Our target is a LysR family regulator from Pseudomonas, or possibly one domain of it. Here is its sequence: MNCESSTQLLLRQDLDLTIVTRKPGDEVGQLLRQERLVWAEAQNAAIHEQNPLPLAMDGMTCFCTQWACNALDARGRDYRLAYNCPSLSTIMAVVNVGLAMTAQLESLVPQDWRILGEAEGLPQLPLLNIMLVRHPNKPSPITECLAEHIIEGFKP

The site combines a largely hydrophobic helix near the target's C-terminus, an exposed strand, and neighboring helices and loops.

We start from this 68-residue minibinder: QASLLEILRRALERVAEIAEEEGSGDAEAFRRAIRDLDQGDFNFLVLARDKNGALIKVEVNVVDDDDQ

Predicted structure:
Amino acid sequence: MNCESSTQLLLRQDLDLTIVTRKPGDEVGQLLRQERLVWAEAQNAAIHEQNPLPLAMDGMTCFCTQWACNALDARGRDYRLAYNCPSLSTIMAVVNVGLAMTAQLESLVPQDWRILGEAEGLPQLPLLNIMLVRHPNKPSPITECLAEHIIEGFKP
Amino acid sequence: QASLLEILRRALERVAEIAEEEGSGDAEAFRRAIRDLDQGDFNFLVLARDKNGALIKVEVNVVDDDDQ
Repeated sequence: MNCESSTQLLLRQDLDLTIVTRKPGDEVGQLLRQERLVWAEAQNAAIHEQNPLPLAMDGMTCFCTQWACNALDARGRDYRLAYNCPSLSTIMAVVNVGLAMTAQLESLVPQDWRILGEAEGLPQLPLLNIMLVRHPNKPSPITECLAEHIIEGFKP
Repeated sequence: QASLLEILRRALERVAEIAEEEGSGDAEAFRRAIRDLDQGDFNFLVLARDKNGALIKVEVNVVDDDDQ
């Protein structure tokens, strides 16, 4: 087996609970929320006016990076992966000081950033499903307590 | 609307409080998870236990399922 699906990860004995982001149409687990992937920059940084667009992205793990780049390619918009960021905290640091823009789940975009769209010449990015998945054969009161609080937190 | 991270953080805090009140040994593991989350060093939300049964990881990431 050269790769492992999210379903196969859940069958591992060492996992109690996982939260995954998945493309729409996958029915494994419980849907917590659908969220947009959005372009964002620090307020008033006007990064979207640069050419090529300087991006801060997590290139090593991230279908978000592939989807963002593919969308820009389809639009014919020049960009560079100026910052390869291994974590959200690094992306946040680079974007906050006005060195780059990024693509991120809408709810993870700080309130003091600007979400960008077609008006700024940027292509629409896809919806993602945030899924909660429990290990099917390991019920645990404390794990279920955590799961219940997570589910409740996503309710409107 | 509350972010994924805010929701996770609050849920972990609530469960840590419950564990502390009930004398469970899990309270510190949940507090460690909160510290890791606050540092932004994560890829998935995965709750796994080490050989001693202690919770060891909280991560957030995007996963594509290449298996149908």

Its first helix lies along the target's helix, from Ile142 to Phe154. All the structures and binding changes we will discuss are computed, and none comes from the lab. Each step modifies the parent sequence, meaning the best design so far.

## Step 1: D64N

We begin in the binder's acidic tail, where Asp64 rests against the target's Phe63. Our model estimates that D64N does not change binding, so we keep the parent sequence. Asn64 only grazes the target's Cys3 and Phe63, suggesting that the aspartate contributes little.

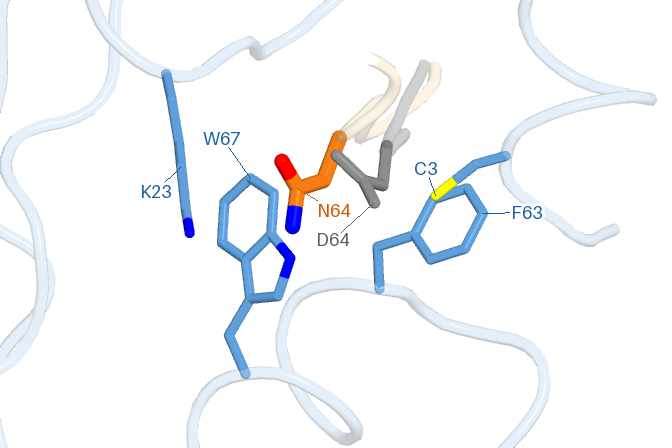
D64N near the target's Cys3 and Phe63, with the old side chain gray, the new one orange and target residues blue. Here and below, any dashes link polar atoms that lie close in one sampled model; only those that persist from model to model count as bonds in the text.

## Step 2: D64K

Now we reverse that same charge beside the target's Phe63. D64K has a neutral influence on predicted binding and is set aside. The binder shifts and Lys64 forms a salt bridge with the target's Asp58. Such bridges often earn little on a flexible tail, which may apply here.

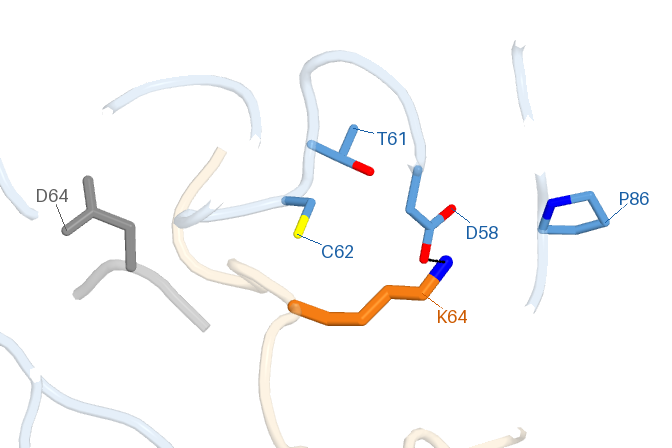
D64K near the target's Asp58 and Thr61, with the old binder overlaid on the new pose.

## Step 3: D64N+D65G

This pair removes two tail charges: Asp64, against the target's Phe63, and Asp65, near the target's similarly charged Asp26. The predicted effect on binding is null, so neither substitution stays. Asn64 meets the target's Cys3, Cys62 and Phe63, while Gly65 makes little contact. Any repulsion from Asp65 was probably mild.

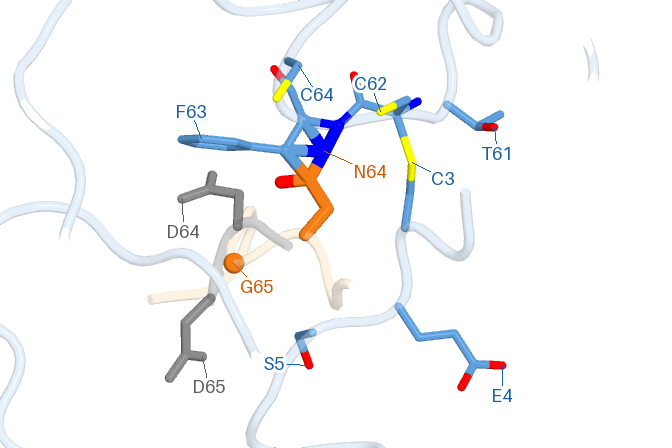
D64N+D65G with the target's Cys3, Cys62 and Phe63.

## Step 4: N61Q+V62I

At the end of the binder's second strand, Asn61 brushes the target's Thr21. Val62 hydrogen-bonds to that threonine through its backbone and also contacts the target's Cys64 and Trp67. The binder bearing N61Q+V62I is expected to stick about as well as the parent sequence, which we retain. Gln61 and Ile62 now touch the target's Asn2 and Met1, perhaps an even trade.

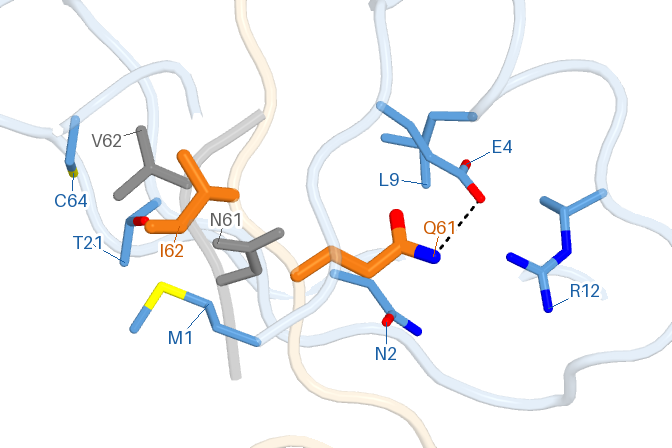
N61Q+V62I with the target's Met1, Asn2 and Thr21.

## Step 5: Q1S

At the binder's other end, Gln1 leans on the target's Arg33. In the Q1S variant, modelled binding is about as strong as before, so we keep glutamine. Serine hydrogen-bonds to the same arginine, apparently replacing one modest contact with another.

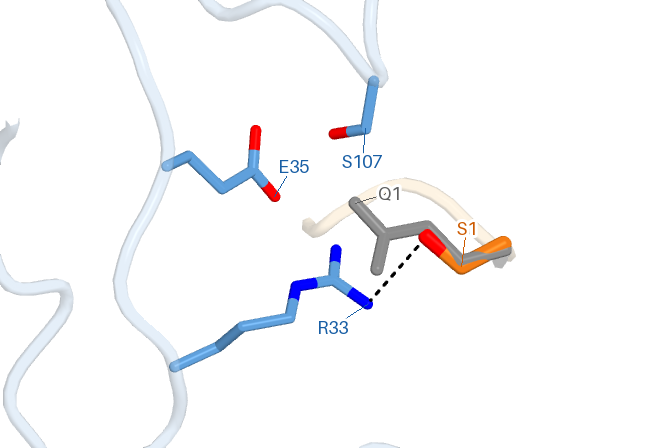
Q1S beside the target's Arg33.

## Step 6: L4W+D26F

Leu4, in the binder's first helix, sits against the target's Ile130 and Phe154. Asp26, in its second helix, has no lasting target contact. Our model estimates that L4W+D26F diminishes binding, and we drop it. Trp4 keeps both partners, so the contacts offer no clear explanation. Its bulk may fit poorly, or Phe26 may disturb the binder itself.

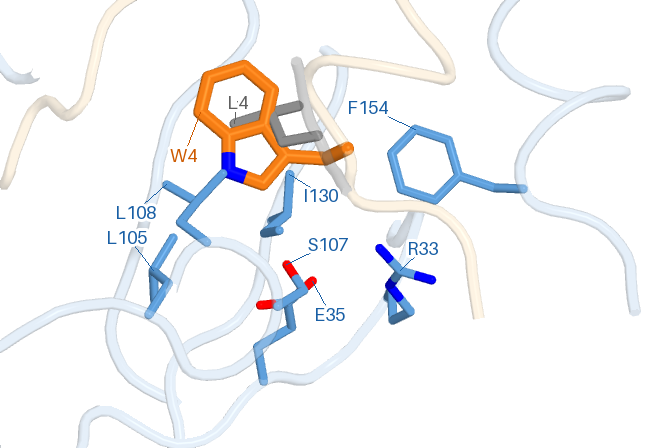
L4W with the target's Ile130 and Phe154.

## Step 7: S3N+D26A

Just before the binder's first helix, Ser3 touches the target's Ser107 and Leu108. We change it along with the binder's Asp26, which lies off the interface. S3N+D26A is predicted to favor binding and becomes the parent sequence.

Asn3 hydrogen-bonds to the backbone of the target's Ser107, and the binder settles differently. Its Phe42 reaches the target's Leu108, its Lys57 meets Asp14, and its Asp50 hydrogen-bonds to Ser140, while its Asp64 leaves Phe63. The longer amide may anchor the start of the first helix, and alanine may stabilize the second, but we cannot separate their contributions.

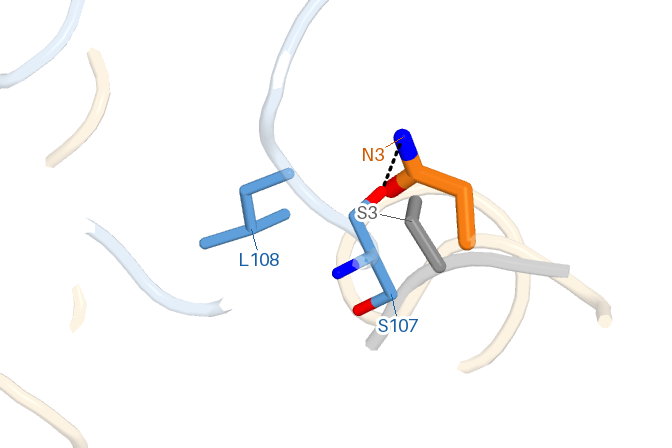
S3N beside the target's Ser107 and Leu108.

## Step 8: A11Q+F42Y

Ala11, in the binder's first helix, contacts the target's His149 and Ile150, and its loop residue Phe42 contacts the target's Leu108. The computed effect of A11Q+F42Y on binding is null, and we pass over it. The pose adjusts, with Gln11 keeping both partners and Tyr42 moving to the target's Leu88. Both positions seem to accept some added polarity.

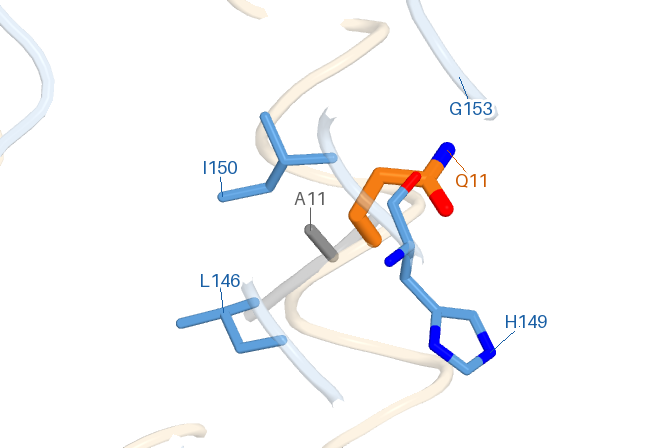
A11Q with the target's His149 and Ile150.

## Step 9: D64G+Q68D

In the binder's tail, Asp64 now lies near the target's acidic Asp58, and Gln68 skims the target's Arg22. With D64G+Q68D, the binder is predicted to hold about as well as the parent sequence, which stands. Neither new residue makes much contact, so these side chains probably matter little.

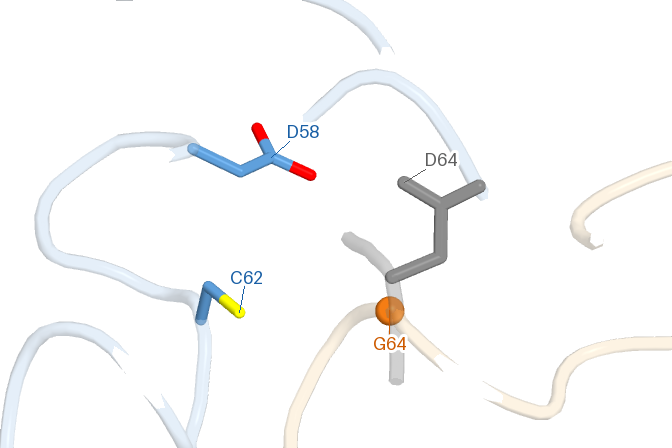
D64G near the target's Asp58 and Cys62.

## Step 10: F42D+V58L

Here we change the binder's Phe42, on the target's Leu108, and its second-strand Val58, on the target's Leu17 and Leu146. In the F42D+V58L variant, predicted binding is weaker, so we discard it.

Asp42 has no stable partner, while Leu58 contacts the target's Asp16, Leu17 and Thr143. The binder moves, separating its Leu4, Ile18 and Asp50 from the target's Ile130, Ile142 and Ser140, respectively. Losing the aromatic ring could be responsible, as could the longer side chain on the strand.

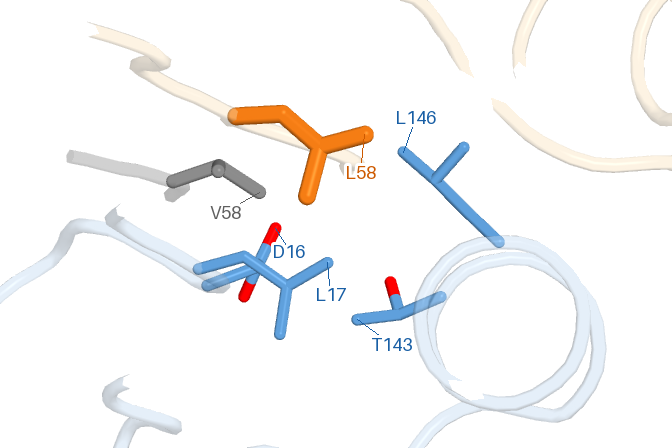
V58L among the target's Asp16, Leu17, Thr143 and Leu146.

## Step 11: A2H+I56Y

The backbone of the binder's Ala2 hydrogen-bonds to the target's Arg33, and Ile56, in the binder's second strand, rests on the target's Ile142. Our model estimates that A2H+I56Y greatly diminishes binding, and we reject it. Both positions keep their partners, but the binder shifts and its Leu4, Ile18 and Asp50 lose the same three contacts. The bulky tyrosine may act as a wedge, though we cannot rule out the histidine.

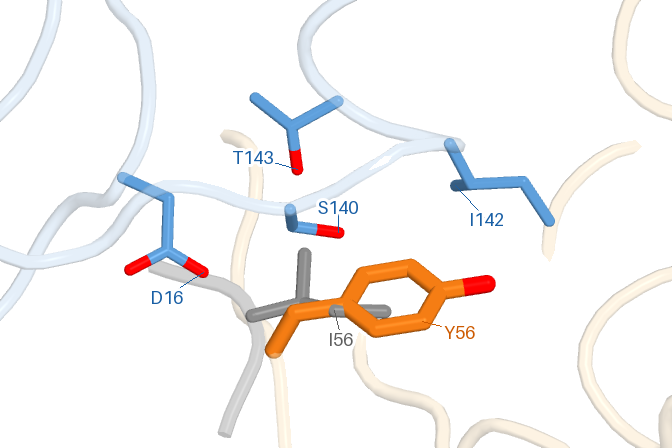
I56Y with the target's Ser140 and Ile142.

## Step 12: A19F+D50T

Ala19, in the binder's first helix, just reaches the target's Ile142. Asp50, in its first strand, hydrogen-bonds to the target's Ser140. A19F+D50T is predicted to strongly disfavor binding and is not kept.

Phe19 presses on that isoleucine, Thr50 finds no regular partner, and the binder's Leu4, Ile18 and Lys57 lose contacts as the pose changes. Crowding, the missing hydrogen bond, or both could explain the result.

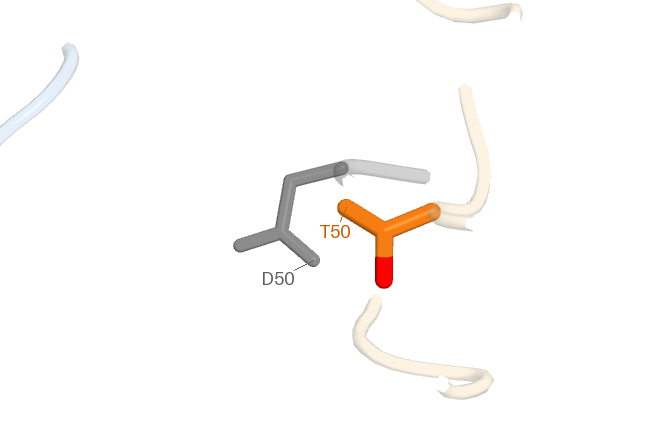
D50T with the old binder overlaid on the new pose and no target residue near enough to draw.

## Step 13: V15T+L55M

Val15, in the binder's first helix, nestles among the target's Ile142, Cys145 and Leu146. Leu55, in its second strand, grazes the target's Asp16. The predicted effect of V15T+L55M on binding is null, leaving the parent sequence in place. Thr15 retains only Leu146, and Met55 stays peripheral. Threonine's resemblance to valine in shape may explain the tolerance.

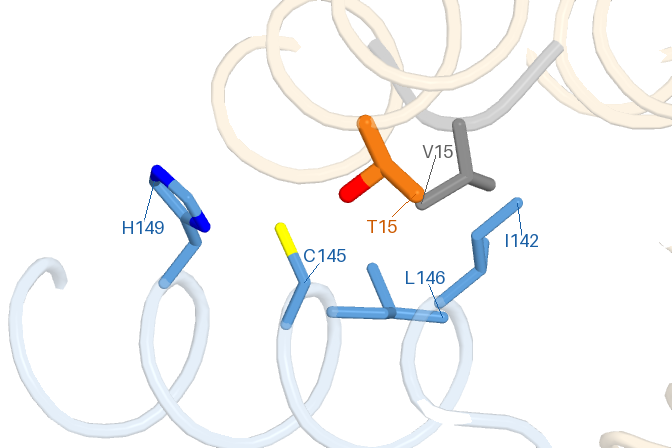
V15T with the target's Ile142, Cys145 and Leu146.

## Step 14: D65S+Q68M

Back in the binder's tail, Asp65 hydrogen-bonds to the target's Thr61, and Gln68 lightly touches the target's Arg22. The binder bearing D65S+Q68M is expected to stick about as well as before, so we adopt neither. Ser65 lies against the target's Phe63, possibly offsetting the lost bond, and Met68 has no settled contact.

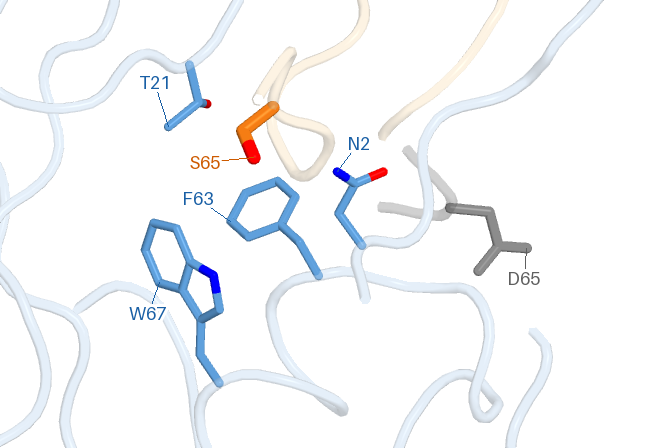
D65S near the target's Phe63 and Trp67, with the old binder overlaid on the new pose.

## Step 15: E59R

Glu59, in the binder's second strand, pairs its backbone with the target's Leu17 and Ile19 and touches Leu15 and Thr18. In the E59R variant, computed binding is about as strong as in the parent sequence, so glutamate stays. Arginine preserves all these contacts, suggesting that backbone pairing matters more here than charge.

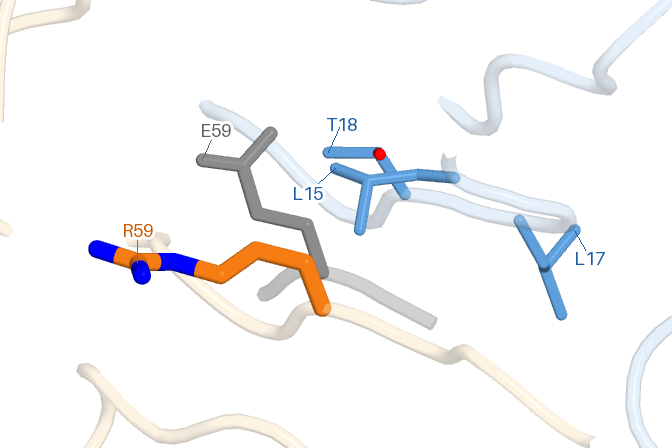
E59R with the target's Leu15, Leu17 and Thr18.

## Step 16: R14L

Arg14, in the binder's first helix, lies against the target's His149. Our model estimates that R14L leaves binding unchanged, and we keep arginine. Leucine touches the same histidine, so this contact apparently needs no positive charge.

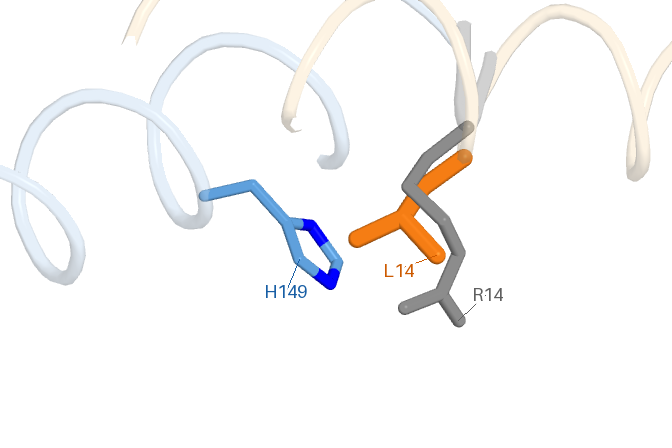
R14L beside the target's His149.

## Step 17: L5F

Earlier in that binder helix, Leu5 makes glancing contact with the target's Leu108. L5F has a neutral influence on predicted binding and is not carried forward. The ring's contact is just as slight, probably because this position sits at the rim.

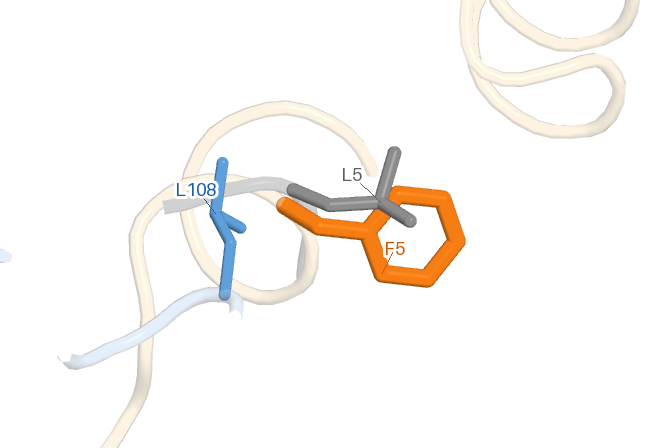
L5F near the target's Leu108.

## Step 18: V63M

Val63, in the loop after the binder's second strand, contacts the target's Leu105. The predicted effect of V63M on binding is favorable, giving us a new parent sequence.

Met63 keeps that contact and pairs its backbone with the target's Phe63. The binder's Asp65 likewise pairs with the target's Thr61 and touches Gln66, although the binder's Asn61 loses its backbone bond to Thr21. Longer and unbranched, methionine may reach the leucine while letting the tail align with the target.

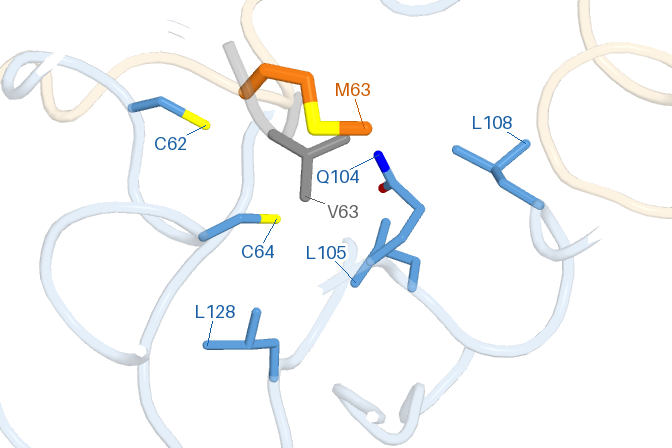
V63M with the target's Cys62, Cys64 and Leu105.

## Step 19: D64N

In this parent sequence, the binder's Asp64 only brushes the target's Thr61, Cys62 and Phe63. With D64N, the binder is predicted to stick about equally well, so aspartate remains. Asn64 is also scarcely engaged, consistent with this position's earlier indifference.

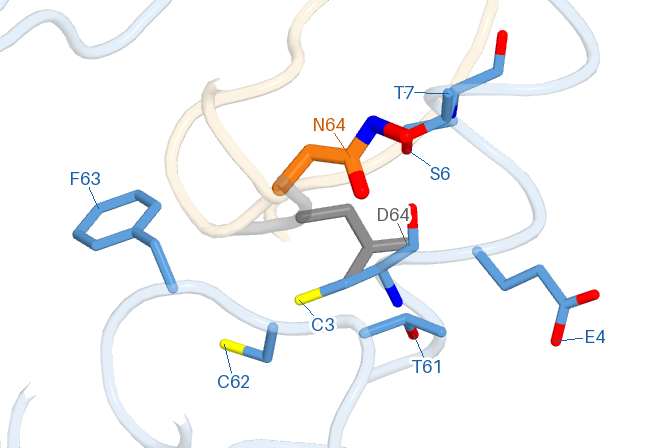
D64N near the target's Thr61, Cys62 and Phe63.

## What this target wants

Our best design carries S3N+D26A+V63M. It is predicted to bind far better than the starting design, and its interface is modelled with confidence. Here is its sequence: QANLLEILRRALERVAEIAEEEGSGAAEAFRRAIRDLDQGDFNFLVLARDKNGALIKVEVNVMDDDDQ

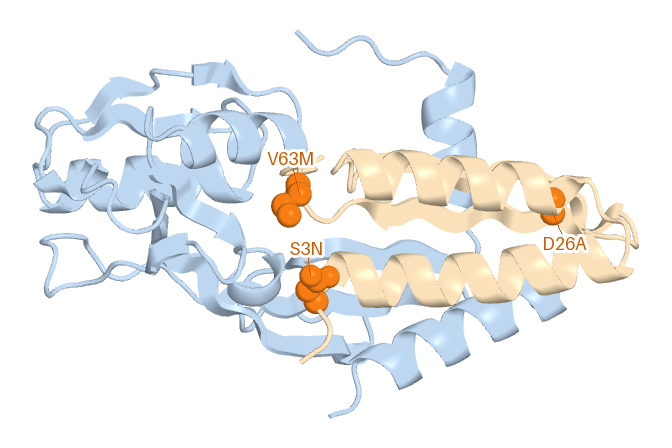
The final complex, with the target pale blue, the binder pale orange and side chains that differ from the start as orange spheres.

The predictions favor a hydrophobic helix face, here the binder's Leu4, Ile7, Leu8, Ala11, Leu12, Val15 and Ile18, covering the target from Ile142 to Phe154. Alongside it, the binder's Lys57, Glu59 and Asn61 pair their backbones with the target's Asp16 to Ile19, while its Ile56, Val58 and Val60 supply compact hydrophobic side chains.

Around that core, the clearest preference is for a flexible methionine at binder position 63, against the target's Leu105. Asn3 and Ala26 in the binder are favored as a pair. An aromatic ring at binder position 42, and Asp50 facing the target's Ser140, also look worth preserving, though that evidence comes from paired substitutions.

With the same caution, the predictions argue against extra bulk at binder positions 4 and 58, and especially against large rings at 19 and 56, beside the target's Ile142. Changing the charge at binder positions 14, 59, 64 or 65 offers little. What the predictions favor is a snug hydrophobic fit that lets the two backbones pair.